# Side-chain changes in a minibinder for a restriction–modification specificity protein

The starting design was an 89-residue minibinder with three helices, two of which lay against its target, a bacterial protein containing a type I restriction–modification DNA specificity domain. Nothing was measured in the laboratory, and all structures and outcomes here are computed predictions.

Target sequence: METKMQANEIELGAVITDIAAGPFGSNLKVSSFVDSGFPIIDGANLKGYKVTDNITKFVTEEKARSLHRSIAHRGDVVVTISGTVGQIAYIPEDSQYSEYLCSQRQFRATFDTSRVYVPYLVFYFHTYEGQHKILSFANQTGVPALAQPLKNFRQIRLRLPEFMEQRKIASVIEKINDKIEKNEAINHNLAA

Starting binder: MSKSPFEEAYEEFKRELRELAEIFSGGDLEFVVPLVMELFRKQMRLLLEQALRGSGGHSEEAEREYRRYVRAASEDVRELLRERRRRSR

Here is the predicted structure of the unmutated complex.
């Protein structure tokens, strides 16, 4: 009889290929915003599993390229550093834009896609266990913020199933979430 | 012949739970099944909202169906986790 797959515990940093915070200090001020252009992700775009394209803040292409370390692309994960801590979402393959600039309140991480199915990882971090791990390094004072967010995020340990099993699990959750999103849209339209 | 939206959602939940159980070997269900249950509860609340619209915000039948299937799902989760713990010992 074939043995069911078991998750192996890993340190998250072992499957991160790149990680970077949003811009420091005054490098991304309100005065840099333009009416259309290169989109900015902030906490308003991270309310669920996927980065949402309800983008209201933009910079010029030139400005975004000057902040290239803070640019996230499709397949990346974006995590809130301060404000609504616990927010974690991925940029889906069907996103409106191919690249987004993180705000200073977010960081982005790129994963080894030969070992990680990114939607699965994001679903895991939305579970009670996953949230507990992220929030374990949140500070207790003032505006909520993650302490040493890049370092501590890399140090998270979790059980990671084999890649194909990650995809199977994610497929089940994706179908459920799609139904929820459809019903949310129905209810929004009915309220109107 | 026609199932209510609550019963349809519950039947789908049962299939989803069974599919997850076939993937996992035990302990790993502990973190995923609660998420699936949370999502099912959210779906059921949305369906209840739909059923209550236009009825002045009240429907004893819809509320009864909602409670019935949320309770049934909770029981299915508990039974699945108990069965998996026995198999993993």
């Amino acid at each position: 009889m074939e043995t069911k797959m078991q998750a192996n515990e890993i340190e998250l940093g072992a499957v991160i290929t790149d990680i970077a915070a949003g811009p420091f200090g005054s490098n991304l001020k309100v005065s840099s915003f333009v009416d259309s252009g290169f989109p900015i992700i902030d906490g308003a775009n991270l309310k669920g599993y996927k980065v949402t394209d309800n983008i209201t803040k933009f910079v010029t292409e030139e400005k975004a390229r000057s902040l290239h370390r803070s640019i996230a692309h499709r397949g990346d994960v974006v995590v809130t550093i301060s404000g609504t801590v616990g927010q974690i979402a991925y940029i889906p393959e069907d996103s409106q834009y191919s690249e987004y600039l993180c705000s200073q309140r977010q960081f982005r991480a790129t994963f080894d896609t030969s070992r990680v199915y990114v939607p699965y990882l994001v679903f895991y971090f939305h579970t009670y266990e996953g949230q507990h791990k992220i929030l374990s390094f949140a500070n207790q004072t003032g505006v909520p913020a993650l302490a040493q967010p890049l370092k501590n995020f890399r140090q998270i340990r979790l059980r990671l199933p084999e890649f194909m099993e990650q995809r199977k699990i994610a497929s089940v959750i994706e179908k459920i979430n799609d139904k929820i999103e459809k019903n949310e849209a129905i209810n929004h339209n009915l309220a109107a | 012949m026609s199932k209510s939206p609550f019963e349809e959602a519950y039947e789908e939940f049962k299939r989803e739970l069974r599919e997850l159980a076939e993937i996992f070997s035990g302990g790993d269900l502990e973190f995923v099944v609660p998420l699936v249950m949370e999502l099912f509860r959210k779906q059921m609340r949305l369906l209840l909202e739909q059923a209550l619209r236009g009825s002045g915000g009240h429907s004893e039948e819809a509320e009864r169906e909602y409670r019935r299937y949320v309770r049934a799902a909770s029981e299915d989760v508990r039974e699945l986790l108990r069965e998996r713990r026995r198999r993993s010992r």

On the binder's first helix, Leu20 and Ile23 covered the target's Ile169, while Glu12, Glu16 and Glu19 paired with the target's Lys175 or Lys179. The second helix ran from the target's Tyr120, Phe123 and Tyr124, past Ile176 and Ile180, to hydrogen bonds with Asn183 and Asn187. Below, Tyr49 and all residues numbered above 89 belong to the target, and the rest to the binder. Each design was made from, and compared with, the best so far, called the parent.

## E19D + L20H + E49K

With E19D + L20H + E49K in place, the target was predicted to be engaged less well than by the parent, the starting design. The shorter Asp19 lost the salt bridge to Lys175, His20 kept Val172 but left Ile169, and Lys49 dropped the hydrogen bond to Asn187. The binder also shifted, perhaps because its first helix was less well anchored.

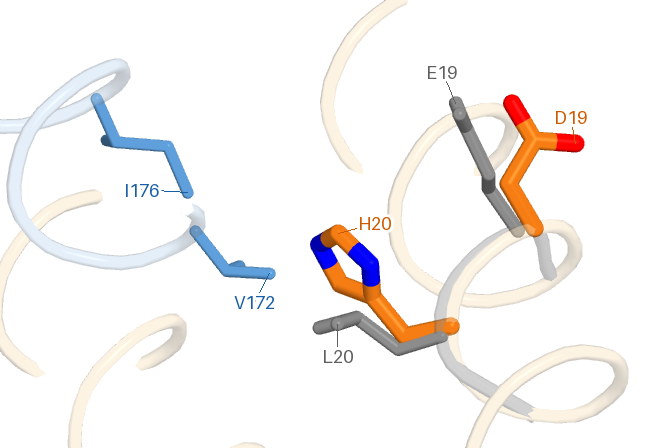
L20H and E19D near Val172 and Ile176, with the old binder laid onto the new pose, old side chains gray, new ones orange and target residues blue. In every panel, a dashed line is a polar contact in that particular model; a bond that most other predictions lack is treated as absent in the text.

## E22Q + L46Q + E49D

The predicted effect of E22Q + L46Q + E49D on affinity was strongly detrimental. Position 22 stayed off the interface. Gln46 hydrogen-bonded to Asn183, Glu184 and the backbone of Ile180, but neither it nor Asp49 held Asn187 as their predecessors had. The Glu16–Lys179 and Gln50–Asn183 links also broke, so the new bonds apparently did not repay the losses.

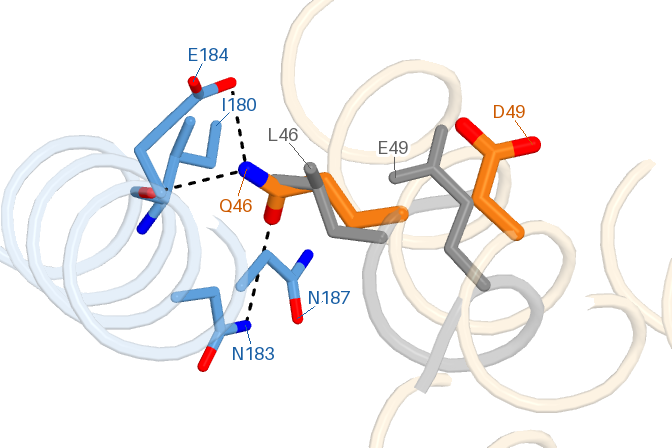
L46Q and E49D beside the target's Ile180, Asn183, Glu184 and Asn187.

## V32L + L35F + L46F + L47I

Relative to the parent, V32L + L35F + L46F + L47I lowered predicted affinity. Leu32 and Phe35 reached more hydrophobic surface, including Ile173, but Phe46 left Ile180 for Asn187 and Leu190, and Ile47 lost a marginal contact. The added bulk may have displaced the binder, which moved and lost its Glu12–Lys179 salt bridge.

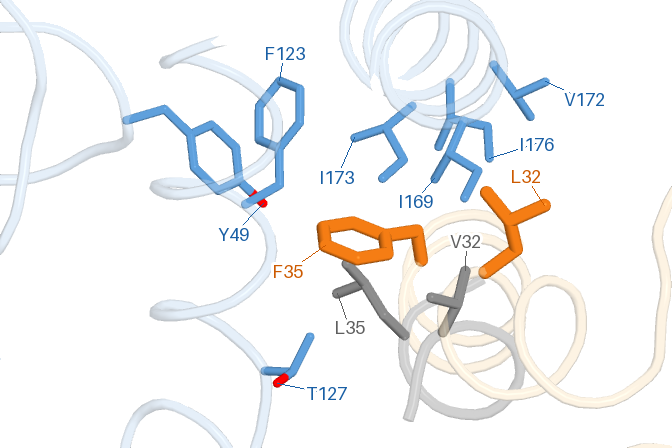
L35F and V32L among the target's Tyr49, Phe123, Thr127, Ile169 and Ile173.

## F24H + F31Y + V32E + E49K

Carrying F24H + F31Y + V32E + E49K, the binder was predicted to engage the target about as well as the parent. His24 left Ile169, Tyr31 moved from Tyr120 and Tyr124 to Thr127 and Glu129, and Lys49 only grazed Asn187. Glu32 stayed against Ile169 and hydrogen-bonded to Tyr120, which may have offset these losses.

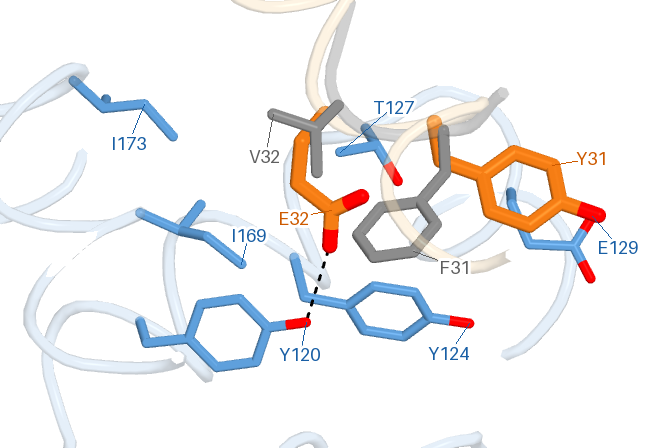
F31Y and V32E near the target's Tyr120, Tyr124, Thr127, Glu129 and Ile169.

## L20V + E49M + Q50R

No effect on affinity was expected from L20V + E49M + Q50R. The smaller Val20 only brushed Val172, although Phe24 now packed there. Met49 and Arg50 gave up the hydrogen bonds their predecessors made to the target's asparagines, suggesting that these were not indispensable.

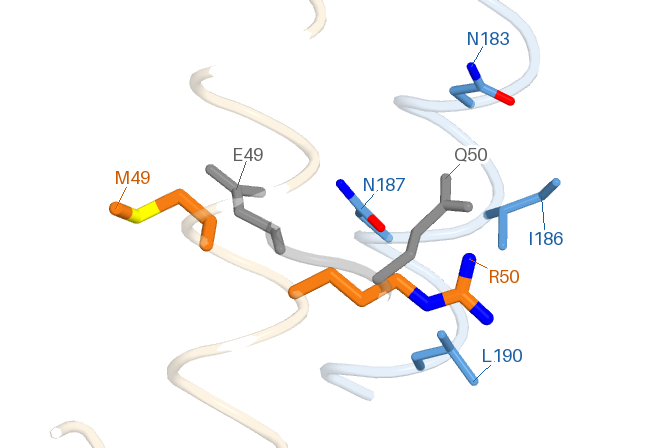
Q50R and E49M near the target's Asn183, Ile186, Asn187 and Leu190.

## F24L + L29Q + L39D

Against the parent, F24L + L29Q + L39D raised predicted affinity. Leu24 preserved the contact with Ile169. Gln29, at a previously unengaged position, hydrogen-bonded to Tyr120 and lay against Pro161 and Ile169. Asp39 kept Ile180 and traded packing on Ile176 for a hydrogen bond to the target's Tyr49. Tyrosine hydroxyls are good partners for amides and carboxylates, which may explain the gain, though no change was tested alone. This design became the parent.

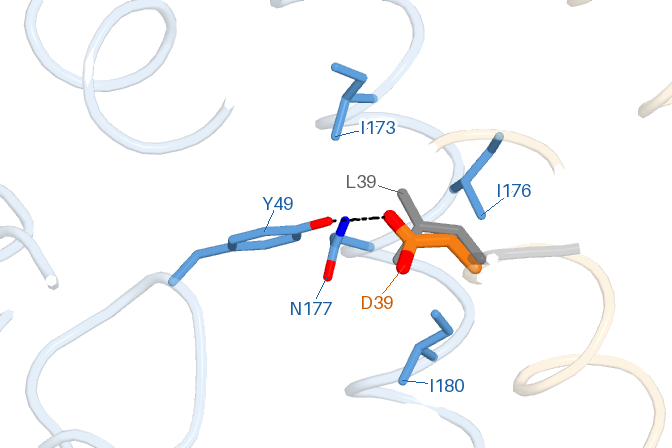
L39D among the target's Tyr49, Ile176, Asn177 and Ile180.

## E12S + L46F + R53M

With E12S + L46F + R53M, predicted engagement was far poorer than the parent's. Ser12 reduced the salt bridge with Lys179 to a hydrogen bond, and Met53 lost contact with Ala191. Phe46 again abandoned Ile180, and the neighboring Lys42–Glu184, Glu49–Asn187 and Gln50–Asn183 links disappeared, as though the ring fitted poorly there.

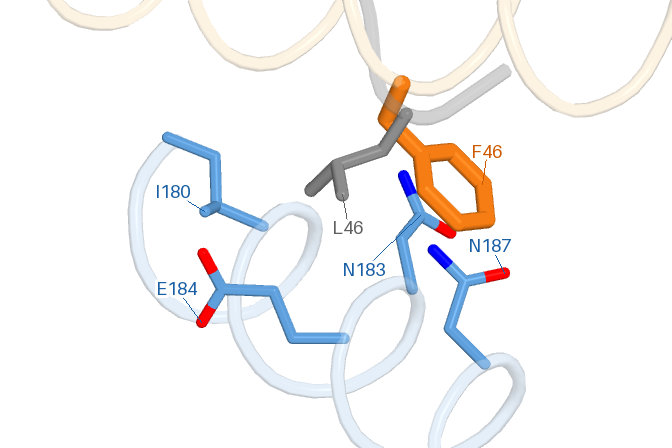
L46F beside the target's Ile180, Asn183, Glu184 and Asn187.

## E19W + I23E + D28W + F31T

The computed effect of E19W + I23E + D28W + F31T on affinity was severely detrimental, and the binder could not be placed reliably. Tryptophans replaced the salt-bridge partners of Lys175 and Arg159, a charge replaced the isoleucine covering Ile169, and threonine replaced the ring against Tyr124. Any of these could have contributed.

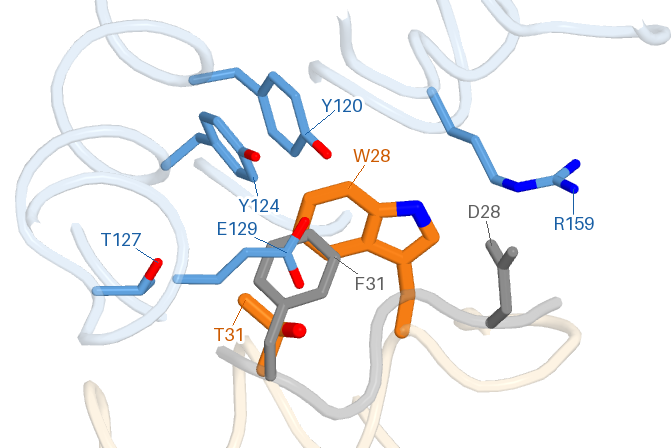
D28W and F31T laid onto the parent's pose, near the target's Tyr120, Tyr124, Thr127 and Arg159.

## Q29M + F31P + V32F

Q29M + F31P + V32F kept predicted affinity at the parent's level. Where valine had met only Ile169, Phe32 also reached Tyr120, Phe123, Tyr124, Thr127 and Ile173. However, Met29 lost the hydrogen bond to Tyr120 and Pro31 lost Tyr124, so gains and losses may have canceled.

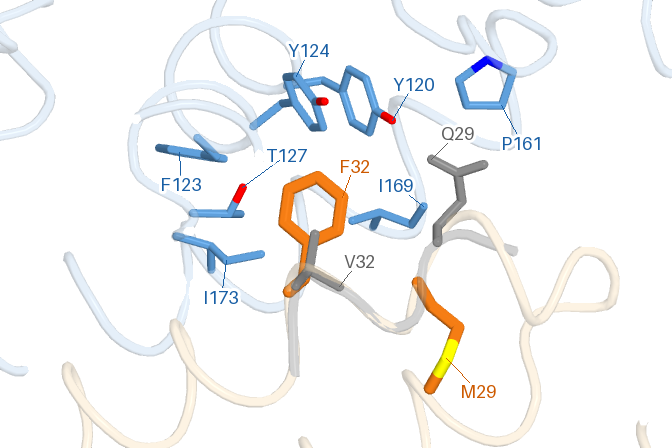
V32F and Q29M near the target's Tyr120, Phe123, Tyr124, Pro161 and Ile169.

## E16L + V32F + Q43N + R84L

With E16L + V32F + Q43N + R84L, the target was predicted to be engaged better than by the parent. Phe32 again spanned the aromatic and aliphatic patch, this time with Phe31 retained and extending to Tyr128 and Glu129. Leu16 exchanged the Lys179 salt bridge for packing on Lys175 and Ile176, and Asn43 left Lys179 to contact Ile180 and hydrogen-bond to Asn183. Leu84 stayed off the interface, while Gln29 switched its bond from Tyr120 to Glu165. Broader packing plausibly helped, but the credit could not be divided. This design became the parent.

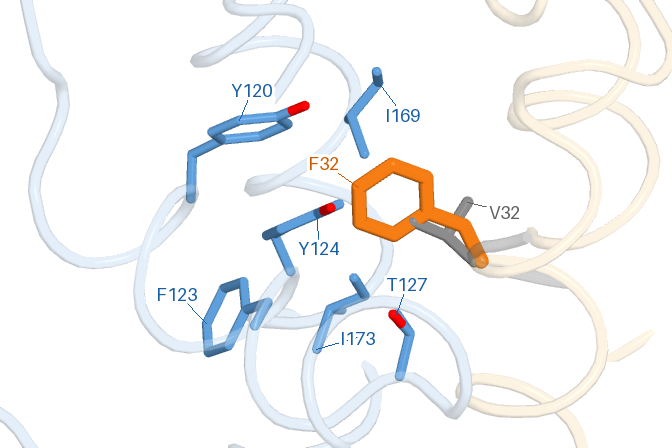
V32F among the target's Tyr120, Phe123, Tyr124, Thr127, Ile169 and Ile173.

## S4T + R53M + E79A

No shift in affinity was predicted for S4T + R53M + E79A. Positions 4 and 79 made no lasting target contact, and Met53 rested on Leu190 as arginine had. R53M therefore seemed unlikely to explain the earlier decline with E12S + L46F + R53M by itself.

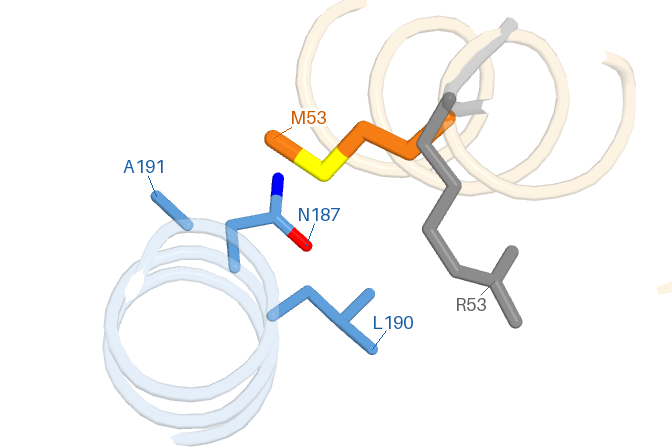
R53M near the target's Asn187, Leu190 and Ala191.

## M1P + S25P + R78E

Compared with the parent, M1P + S25P + R78E left predicted affinity about the same. Positions 1 and 78 remained out of contact, and Pro25 merely grazed Glu165. The loop lost the Gln29–Glu165 bond but gained an Asp28–Arg159 salt bridge, possibly an even exchange.

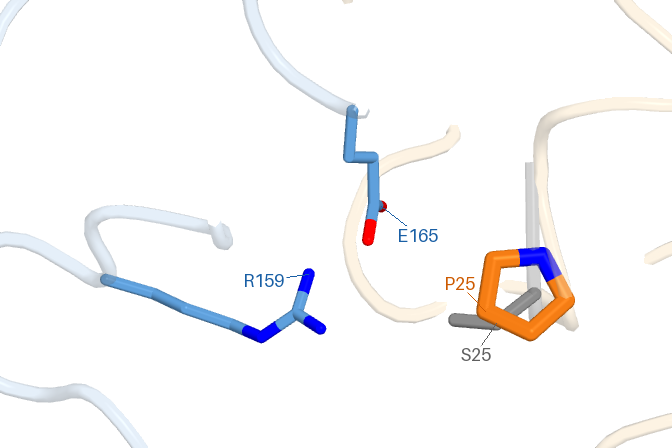
S25P near the target's Arg159 and Glu165.

## L20V + L35W + Q50H + R53F

With L20V + L35W + Q50H + R53F, modeled engagement was far worse, and no dependable binding arrangement emerged. Tryptophan may have been too large for the space Leu35 occupied among Tyr49, Phe123, His126 and Thr127. The parent's contacts from positions 20, 50 and 53 to Val172, the asparagines and Leu190 were also at stake, leaving the cause uncertain.

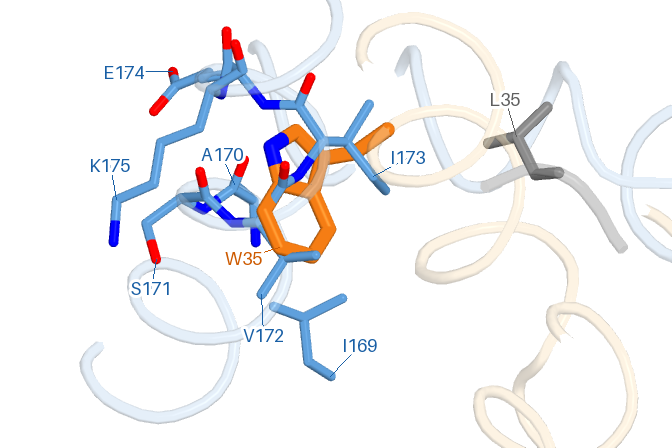
L35W laid onto the parent's pose, with the target's Ile169 through Lys175.

## L20F + F32A + V36L

The expected effect of L20F + F32A + V36L on affinity was neutral. Ala32 gave up the tyrosines and scarcely reached Ile169 and Ile173. Phe20, however, covered both isoleucines, and Leu36 packed against Val172, Ile173 and Ile176, which valine had only skimmed. Neighboring bulk could apparently stand in for the lost ring.

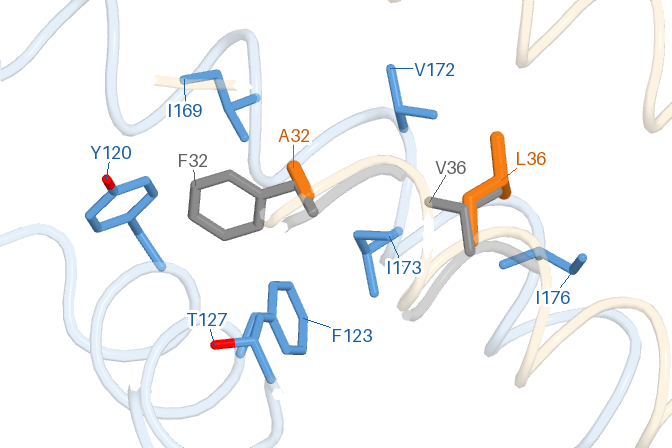
F32A and V36L near the target's Tyr120, Ile169, Val172, Ile173 and Ile176.

## F31L + P34T + R53N

F31L + P34T + R53N held predicted affinity at the parent's baseline. Leu31 retained Tyr124, Thr127 and Glu129, and Asn53 retained Leu190. Positions 31 and 34 both lost Tyr128, suggesting that this contact was dispensable.

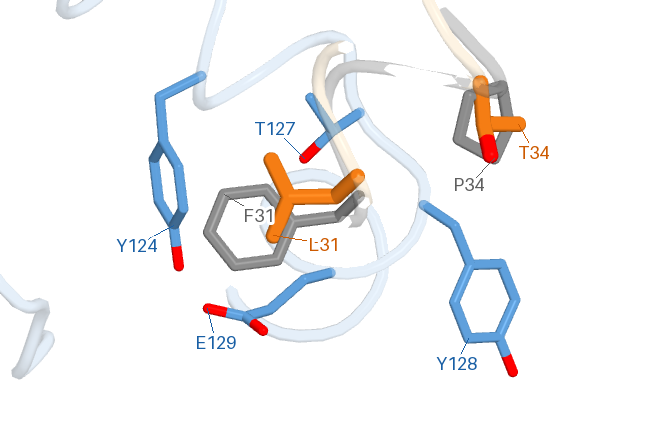
F31L and P34T beside the target's Tyr124, Thr127, Tyr128 and Glu129.

## S25L + D28G + E30R + L46Q

With S25L + D28G + E30R + L46Q, predicted engagement matched the parent's. Positions 25, 28 and 30 made little contact before or after, although the loop gained hydrogen bonds to Arg159. Gln46 stayed on Ile180, bonded to Glu184 and this time preserved the backbone bond to Asn187. Glutamine was thus tolerated here, and its earlier showing may have depended on the accompanying changes or the different parent.

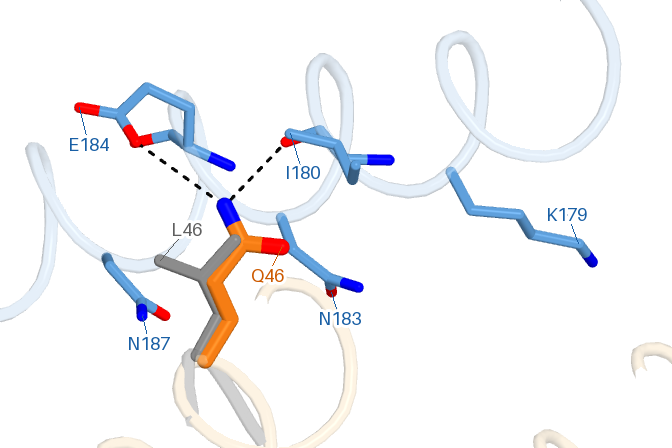
L46Q beside the target's Ile180, Asn183, Glu184 and Asn187.

## L16R + E30Q + L35R

No net effect on affinity was computed for L16R + E30Q + L35R. Arg16 kept leucine's packing despite approaching the like-charged Lys175, and Gln30 remained marginal. Arg35 lost Phe123 but hydrogen-bonded to the target's Tyr49 and the backbone of His126. Arginine's flexible stem and polar tip probably let it substitute at both sites.

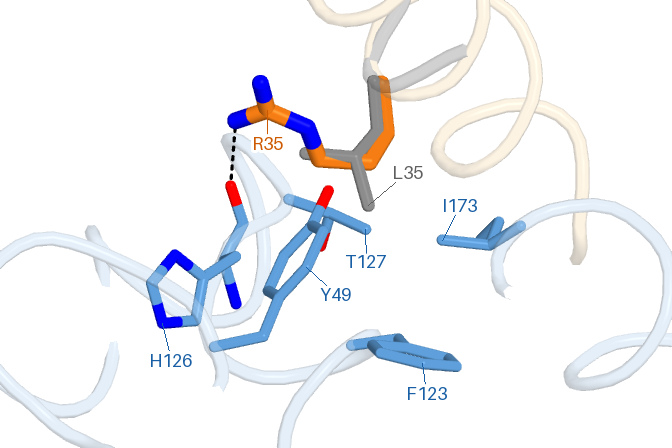
L35R among the target's Tyr49, Phe123, His126 and Thr127.

## F31Y + N43H + E49G

Taking the parent as baseline, F31Y + N43H + E49G left predicted affinity essentially unchanged. Tyr31 reproduced phenylalanine's contacts, and His43 kept Ile180 and the bond to Asn183 while adding Lys179. Gly49 lost Asn187, again suggesting that the glutamate was not essential.

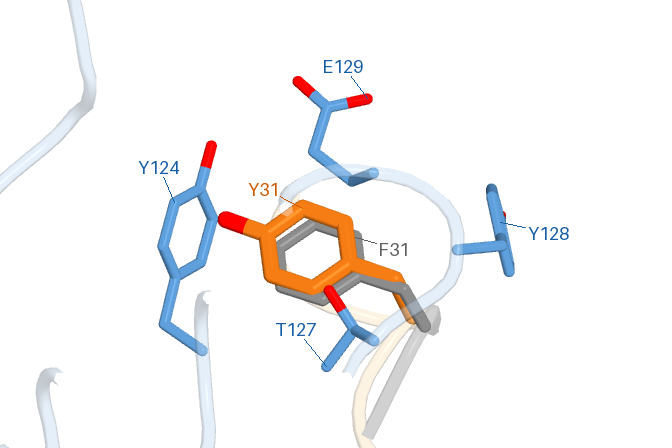
F31Y against the target's Tyr124, Thr127, Tyr128 and Glu129.

## What the predictions favor

The best design carried E16L + F24L + L29Q + V32F + L39D + Q43N + R84L. It was predicted to bind far better than the starting design, with a confidently modeled interface.

Final binder: MSKSPFEEAYEEFKRLLRELAEILSGGDQEFFVPLVMEDFRKNMRLLLEQALRGSGGHSEEAEREYRRYVRAASEDVRELLRELRRRSR

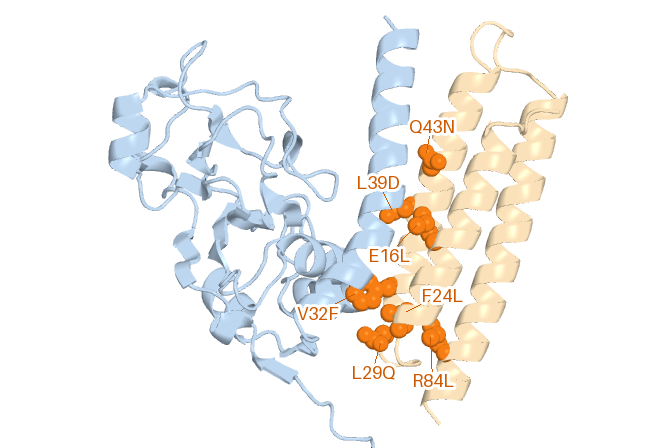
The final complex, with the target pale blue, the binder pale orange and side chains that differ from the start as orange spheres.

The predictions favored hydrophobic cover of the target's helix from Ile169 to Ile180 and of the adjoining Tyr120–Thr127 patch. Binder Leu16, Leu20, Ile23, Leu24, Phe31, Phe32 and Leu35 supplied much of it. Position 31 accepted tyrosine or leucine, position 32 could shrink when positions 20 and 36 grew, and positions 16 and 35 tolerated arginine.

Around this core, the favored design placed polar side chains beside polar partners: Glu19 with Lys175, Gln29 with Glu165, Asp39 with the target's Tyr49, Lys42 with Glu184, and Asn43 and Gln50 with Asn183. Position 46 suited leucine, or in one setting glutamine, against Ile180, while positions 49 and 53 were permissive.

The predictions argued against large aromatics at positions 35 and 46, replacing Glu19, and putting a charge at position 23. Each appeared only in poorer designs, but always alongside other changes, so these cautions remain inferences.